The starting design is a 68-residue minibinder set against a response regulator from a Flavobacteriales bacterium, possibly just one domain of that protein. All structures here are models, and every effect on binding comes from calculation rather than experiment.

Target: MTELIAPPMLDTSPLHVMLVDDEDDYHLITRMMLRKAGFLGRLTVFMDPNEAMDHLKNGQDRPDVLLVDINMPATNGFEFLTECQQQDLITCGSTTVVMCSSSNRPVDMEQASRTGCVQEYIEKPLTAEQFNRIAAGHFQRLHHRVNA

Starting design: MTWEEFDRELDALEAEMRRAGIELPESVRKMRAIRRILVKLAKASGDPDYGAAELMEEFREIVIRRSQ

Co-folded model of the target and the binder:
């Protein structure tokens, strides 16, 4: 058995992670877990999905990884994603979309599946280990696209 | 870092900032709220102090910014 290098540190410096979540506490938890994961890229946070959508419409700063909270009061995460898809604000093959929830409800998991764009569904909070897996998956998908 | 050490240091930094005339009531409430969330996660993870050092690091950064 090959001895594993204890922390396989991905070079995340080119990654842009965007978080849309109406809870300020979760913004801090996410930044903390990214730091624990050794994240070297950039985290952009939005409490208001409409502000996130305006940012995406400008086309200048689209994320590699999009973390979207489901339960937001004015526009929930599913409505946000639907609008982003309808307006071509995200490219599902290029942006890794992760839905985040405070609970693990089967109906929400089924709805995330139906979007055709959600790569993962996680229960909050995002852990350092989960982020590393998501980032690794993102790089693997980009590698596939380049070599395909 | 243990959560007991976290609690002591949080209180000490809050007191230090208060002596400097800087109040951090929202930041301290946030640290305590997140502590509760992480303790719940720590039970599932098998590391009872999961996230304590990282959370303190986040608080220290807040303190530094507010001191400037």
């Amino acid at each position: 058995m090959t001895e594993l290098i204890a922390p396989p540190m991905l070079d995340t410096s080119p990654l842009h992670v965007m978080l849309v979540d109406d809870e300020d506490d979760y913004h801090l938890i996410t930044r903390m877990m990214l730091r624990k994961a050794g994240f070297l890229g950039r985290l952009t946070v939005f409490m208001d999905p409409n502000e996130a959508m305006d940012h995406l419409k400008n086309g200048q700063d689209r994320p590699d990884v999009l973390l979207v909270d489901i339960n937001m009061p004015a526009t929930n995460g599913f409505e946000f994603l639907t609008e982003c898809q309808q307006q071509d604000l995200i490219t599902c093959g290029s942006t890794t979309v992760v839905m985040c929830s405070s609970s693990n409800r089967p109906v929400d998991m089924e709805q995330a599946s139906r979007t055709g764009c959600v790569q993962e569904y996680i229960e909050k909070p995002l852990t350092a280990e989960q982020f590393n897996r998501i980032a690794a998956g993102h790089f693997q998908r980009l590698h596939h696209r380049v070599n395909a | 870092m243990t959560w007991e050490e976290f609690d002591r240091e949080l209180d000490a930094l809050e007191a230090e900032m208060r002596r400097a005339g800087i109040e951090l009531p929202e930041s301290v409430r946030k640290m305590r709220a997140i502590r509760r969330i992480l303790v719940k996660l720590a039970k599932a993870s098998g590391d009872p102090d999961y996230g304590a050092a990282e959370l303190m690091e986040e608080f220290r950064e807040i303190v530094i910014r507010r001191s400037q």

The binder meets the target with its second and third helices and the loop between them. On helix 2, K30 forms a salt bridge with target D24, while I34, I37 and L41 lie along target D25, L28, I29, P125 and T127. The loop's Y50 rests against target M33, K36 and E129. On helix 3, L55 touches target M32, E54 pairs with target K36, and E57, E58 and E61 pair with target R35.

Each round mutates the working design, the best one so far, and is compared with it. All mutations are in the binder.

Q: In round 1, what does E57S+E61R do on helix 3?

A: The variant is predicted to bind far more weakly. Both glutamates formed salt bridges with target R35, and without them the model cannot place the binder reliably. Serine removes a negative charge and arginine reverses another, which probably disfavors sitting beside R35, though the two effects cannot be separated.

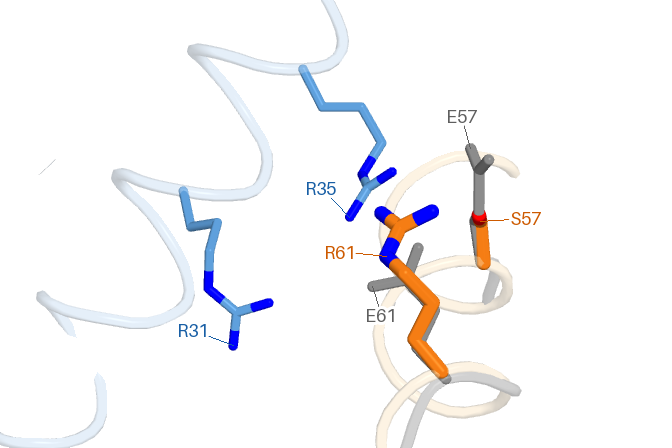
E57S+E61R near target R31 and R35, with the variant overlaid on the earlier pose; close-ups show old side chains in gray, new ones in orange and target residues in blue. Here and below, any dashes link polar atoms that lie close in one sampled model; some don't hold up in repeat predictions, and the text doesn't count them.

Q: Round 2 tries I34M on helix 2. How does it fare?

A: Computed binding goes down sharply. I34 nestles against target D25, L28 and I29, whereas the methionine variant finds no dependable placement. Methionine is also hydrophobic, but it is longer, unbranched and more flexible, so shape seems to matter here.

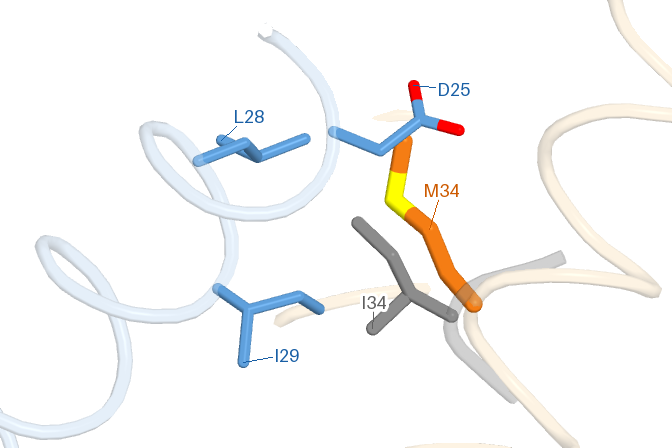
I34M beside target D25, L28 and I29.

Q: What follows from Y50R, in the loop, in round 3?

A: It is predicted to be strongly deleterious. Besides packing against the target, Y50 hydrogen-bonds to target E129 and the backbone of A128. With arginine, the binding arrangement becomes uncertain. Arginine could in principle pair with E129, but it lacks the aromatic ring and would bring a positive charge near target K36.

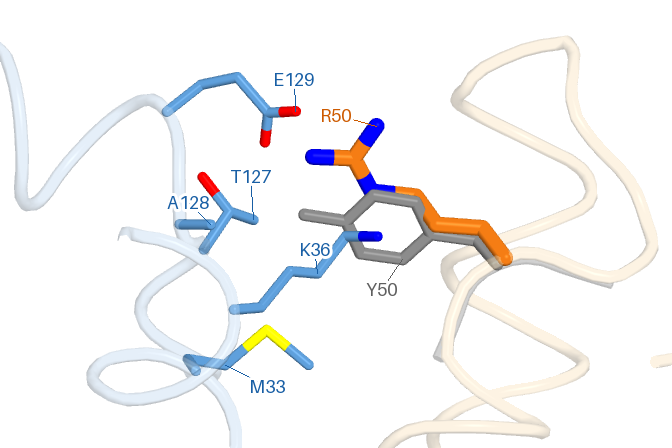
Y50R overlaid on the earlier pose, with target M33, K36, T127, A128 and E129.

Q: Round 4 brings E58Q+E61W. What happens?

A: The result is a much poorer predicted binder. Both glutamates paired with target R35, and E58 also lay against target L28 and M32. The variant has no trustworthy modelled position. Lost charge is a plausible cause, as is the bulk of tryptophan, and neither mutation is tested alone.

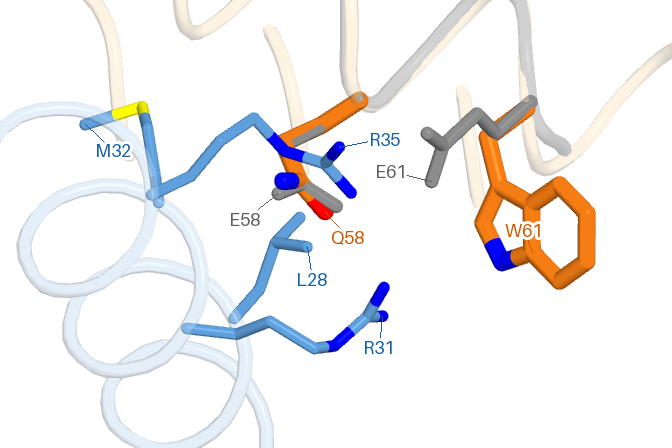
E58Q+E61W superimposed on the earlier pose, near target L28, R31, M32 and R35.

Q: How does I34V+L55M behave in round 5?

A: Predicted binding falls steeply, and the model no longer settles on a complex. Valine shortens the side chain that covers target L28 and I29, while methionine reshapes the one touching target M32. Either could loosen the hydrophobic fit.

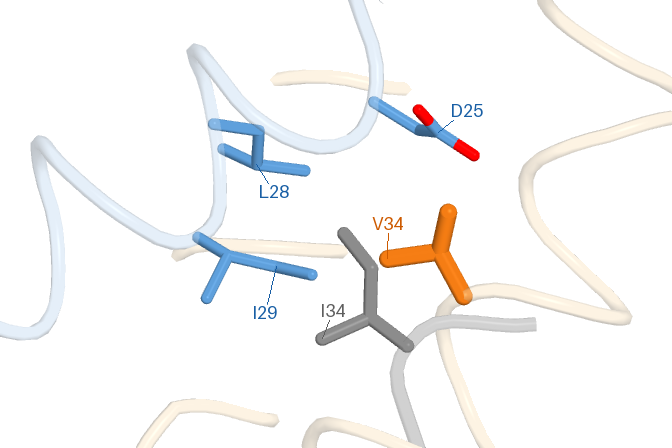
I34V with target D25, L28 and I29.

Q: Round 6 places S45R on helix 2. What is the effect?

A: This variant is predicted to bind much more tightly. Serine made no lasting contact, but arginine reaches target E129 and forms a salt bridge. The gain likely comes from engaging an acidic residue beyond serine's reach. S45R is carried forward in the working design.

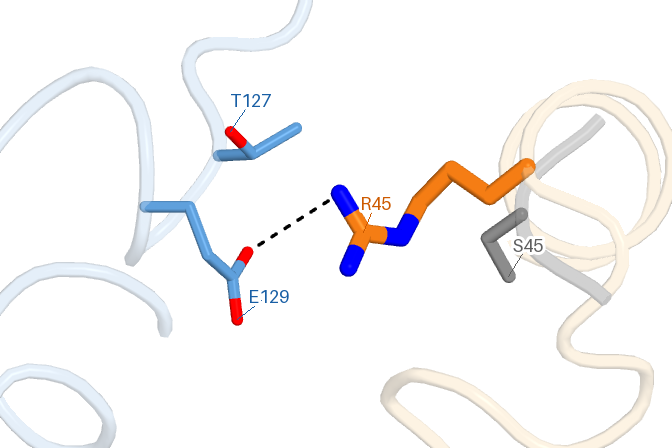
S45R near target T127 and E129.

Q: What does K30R, on helix 2, change in round 7?

A: It is predicted to be about neutral. In the working design, K30 pairs with target D24 and D25. Arginine keeps the D25 salt bridge and the contact with target L28, but meets D24 through a backbone hydrogen bond. Elsewhere, binder E57 loses its bridge to target R35. Either positive side chain appears to serve, and lysine stays.

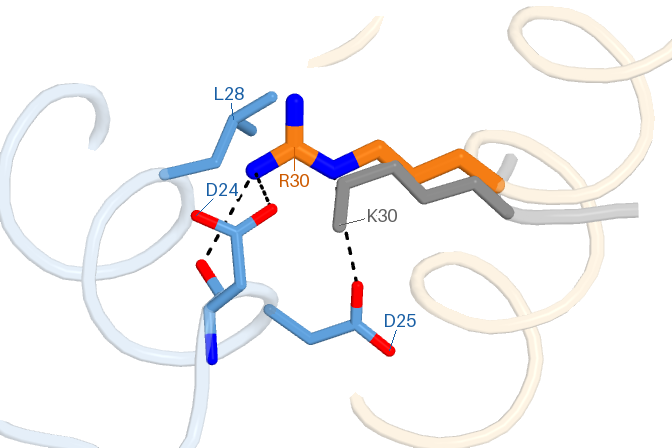
K30R beside target D24, D25 and L28.

Q: Round 8 puts G51W in the loop. How does it turn out?

A: Computed binding drops a long way. G51 only grazes target M32, and with tryptophan the binder's position cannot be predicted with confidence. The large ring may crowd the interface, or the loop may need a backbone shape that glycine adopts easily.

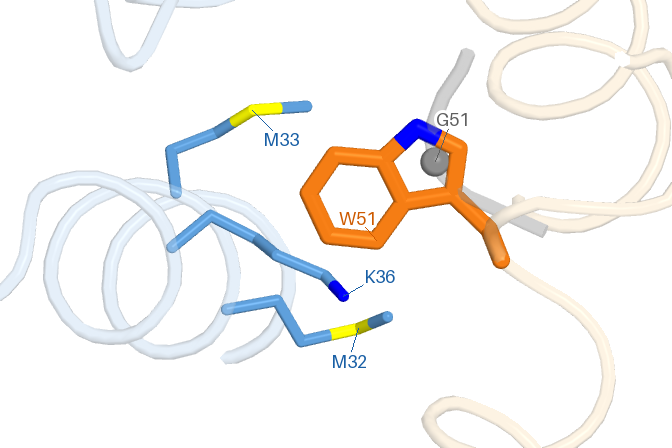
G51W with target M32, M33 and K36.

Q: What comes of Y50V in round 9?

A: The variant is predicted to bind more weakly. Valine touches target P125, giving up tyrosine's packing against M33 and K36 and its hydrogen bonds to A128 and E129. Binder L38 and L41 pick up new contacts, but I37 leaves target P125, L41 leaves T127, and R45 loses its bridge to E129. Together with round 3, this suggests that tyrosine's ring and hydroxyl help hold the neighboring contacts in place.

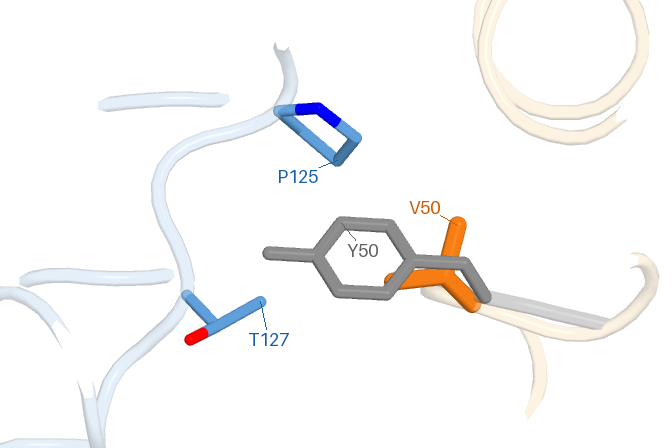
Y50V near target P125 and T127, with the old binder overlaid on the new pose.

Q: Round 10 combines I34D+E61Q. What is the outcome?

A: The pair is predicted to be highly deleterious, and no reliable complex emerges. Aspartate puts a negative charge where I34 met target D25, L28 and I29, an acidic and greasy setting. Glutamine removes the charge that paired with target R35. Both could contribute.

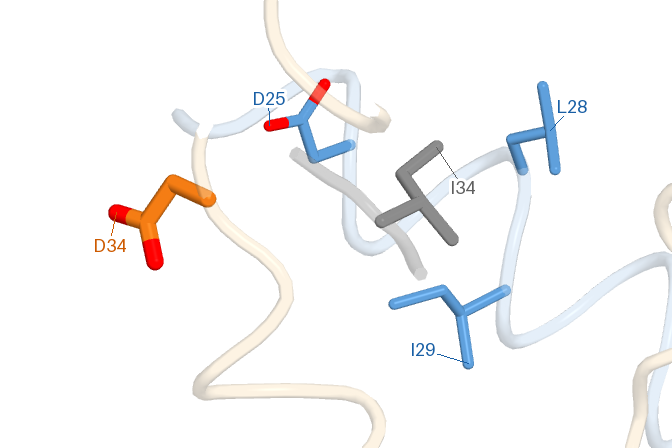
I34D laid over the earlier pose, with target D25, L28 and I29.

Q: And I34Y, in round 11?

A: It makes a far poorer predicted binder. The snug contact with target D25, L28 and I29 gives way to an uncertain placement, perhaps because the ring is too large. Along with I34M, this points to a site that suits isoleucine's particular shape.

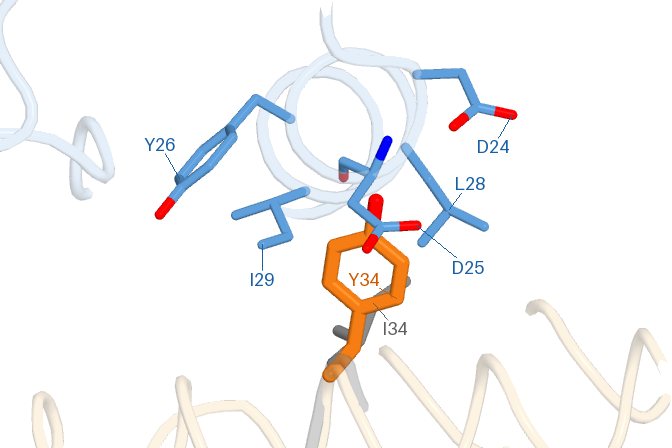
I34Y overlaid on the earlier pose, among target D24, D25, Y26, L28 and I29.

Q: Round 12 tests L38I on helix 2. What does it do?

A: Computed binding goes down greatly. Leucine only brushes target I29, M32 and M33, while isoleucine packs against I29 and M32, yet binder Y50 loses its hydrogen bond to the backbone of target A128. Branching nearer the backbone may nudge the binder out of position, although the contacts hardly explain so large a loss.

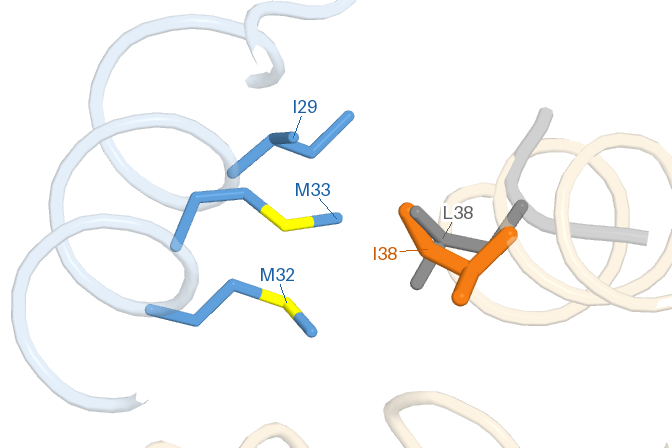
L38I beside target I29, M32 and M33.

Q: How does A33R+I62V, on helices 2 and 3, fare in round 13?

A: It is predicted to bind more tightly. Binder A33 scarcely reached target D25, whereas arginine forms a salt bridge with it. Position 62 has no consistent target contact before or after. Binder L38 now packs against target M32, and E57 loses its bridge to target R35. The new charge pair is the likeliest explanation, but no variant isolates it. Both mutations join the working design.

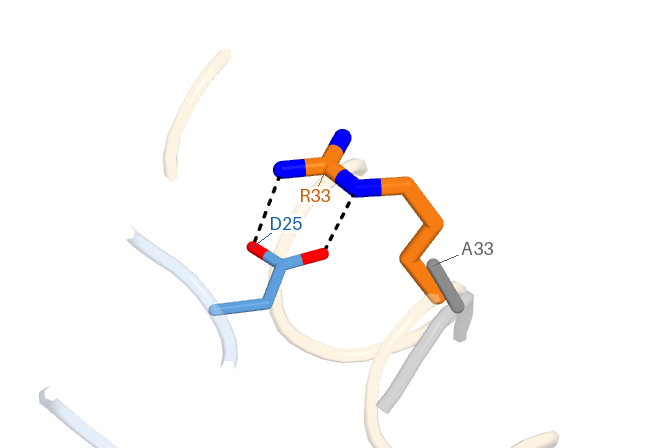
A33R with target D25.

Q: Round 14 makes P48A in the loop. What results?

A: Computed binding is essentially unchanged. Neither proline nor alanine keeps contact with the target, and the loop apparently tolerates the swap. The working design retains proline.

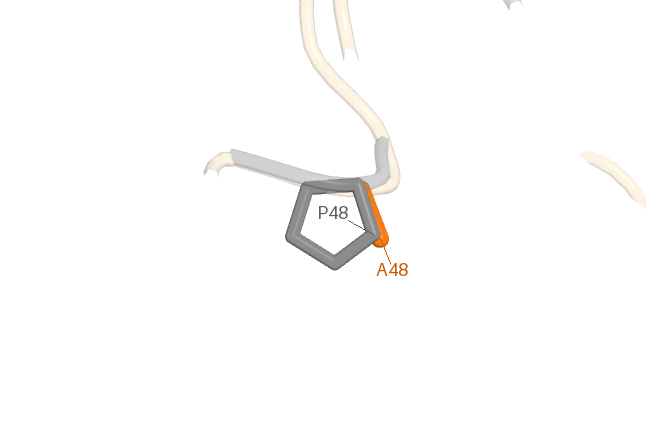
P48A, with no target residue near enough to be drawn.

Q: What does A42S+G51W do in round 15?

A: Much weaker binding is predicted. The binder shifts, and tryptophan lies against target M33, P125 and T127, where glycine had just skimmed M32. Position 42 on helix 2, previously out of contact, now grazes target E123. Binder R33 and I37 gain packing against target D25, and L38 moves from M32 to I29, but K30 loses its bridge to D24 and I34 its contact with D25. The ring may be forcing a less favorable seating, though serine could share the blame.

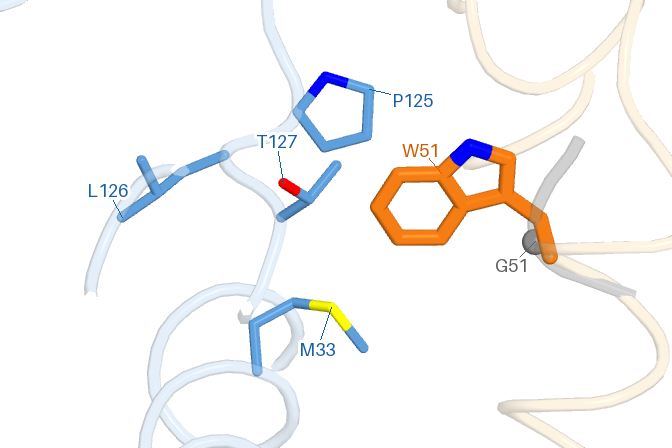
G51W near target M33, P125, L126 and T127, with the old binder superimposed on the new pose.

Q: Round 16 applies G51W alone to the current working design. What happens?

A: Predicted binding again falls heavily, so A42S is not needed for a large loss. Tryptophan goes well beyond glycine's light touch, packing against target M32, M33 and K36. However, binder Y50 loses contact with target M33 and T127, and L41 with T127. The added bulk seems to come at its neighbors' expense.

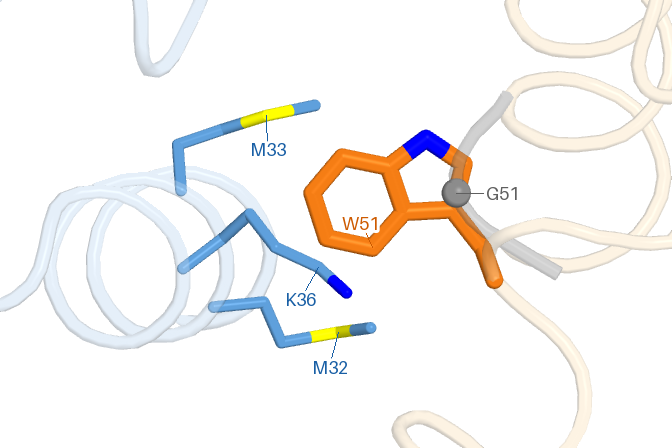
G51W against target M32, M33 and K36.

The best design overall is the one from round 13, carrying A33R+S45R+I62V. It is predicted to bind far more tightly than the start, and its interface is modelled with confidence.

Final design: MTWEEFDRELDALEAEMRRAGIELPESVRKMRRIRRILVKLAKARGDPDYGAAELMEEFREVVIRRSQ

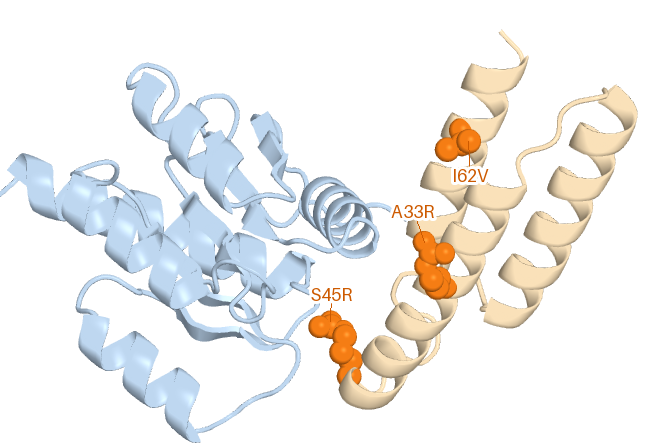
The whole final complex, with the target in pale blue, the binder in pale orange and side chains that differ from the start as orange spheres.

For this target, the predictions favor a closely fitted hydrophobic center with complementary charges around it. In the center, they favor isoleucine at binder position 34 against target L28 and I29, and leucine at 38 beside M32. Binder I37, L41 and L55 complete that surface, though none is varied alone. In the loop, they favor tyrosine at 50, for packing and for hydrogen bonds to target A128 and E129, next to glycine at 51.

Around the edge, positive side chains suit the target's acidic residues: lysine or arginine at 30 by D24 and D25, arginine at 45 by E129, and probably arginine at 33 by D25. Binder glutamates at 54, 58 and 61 face target K36 and R35. Every variant replacing E61 is a much poorer predicted binder, although each also carries another mutation, while E57's bridge appears dispensable. The predictions argue against stripping negative charge from around R35, reshaping 34 or 38, replacing Y50 with arginine or valine, and putting tryptophan at 51, even where a mutation adds contacts of its own.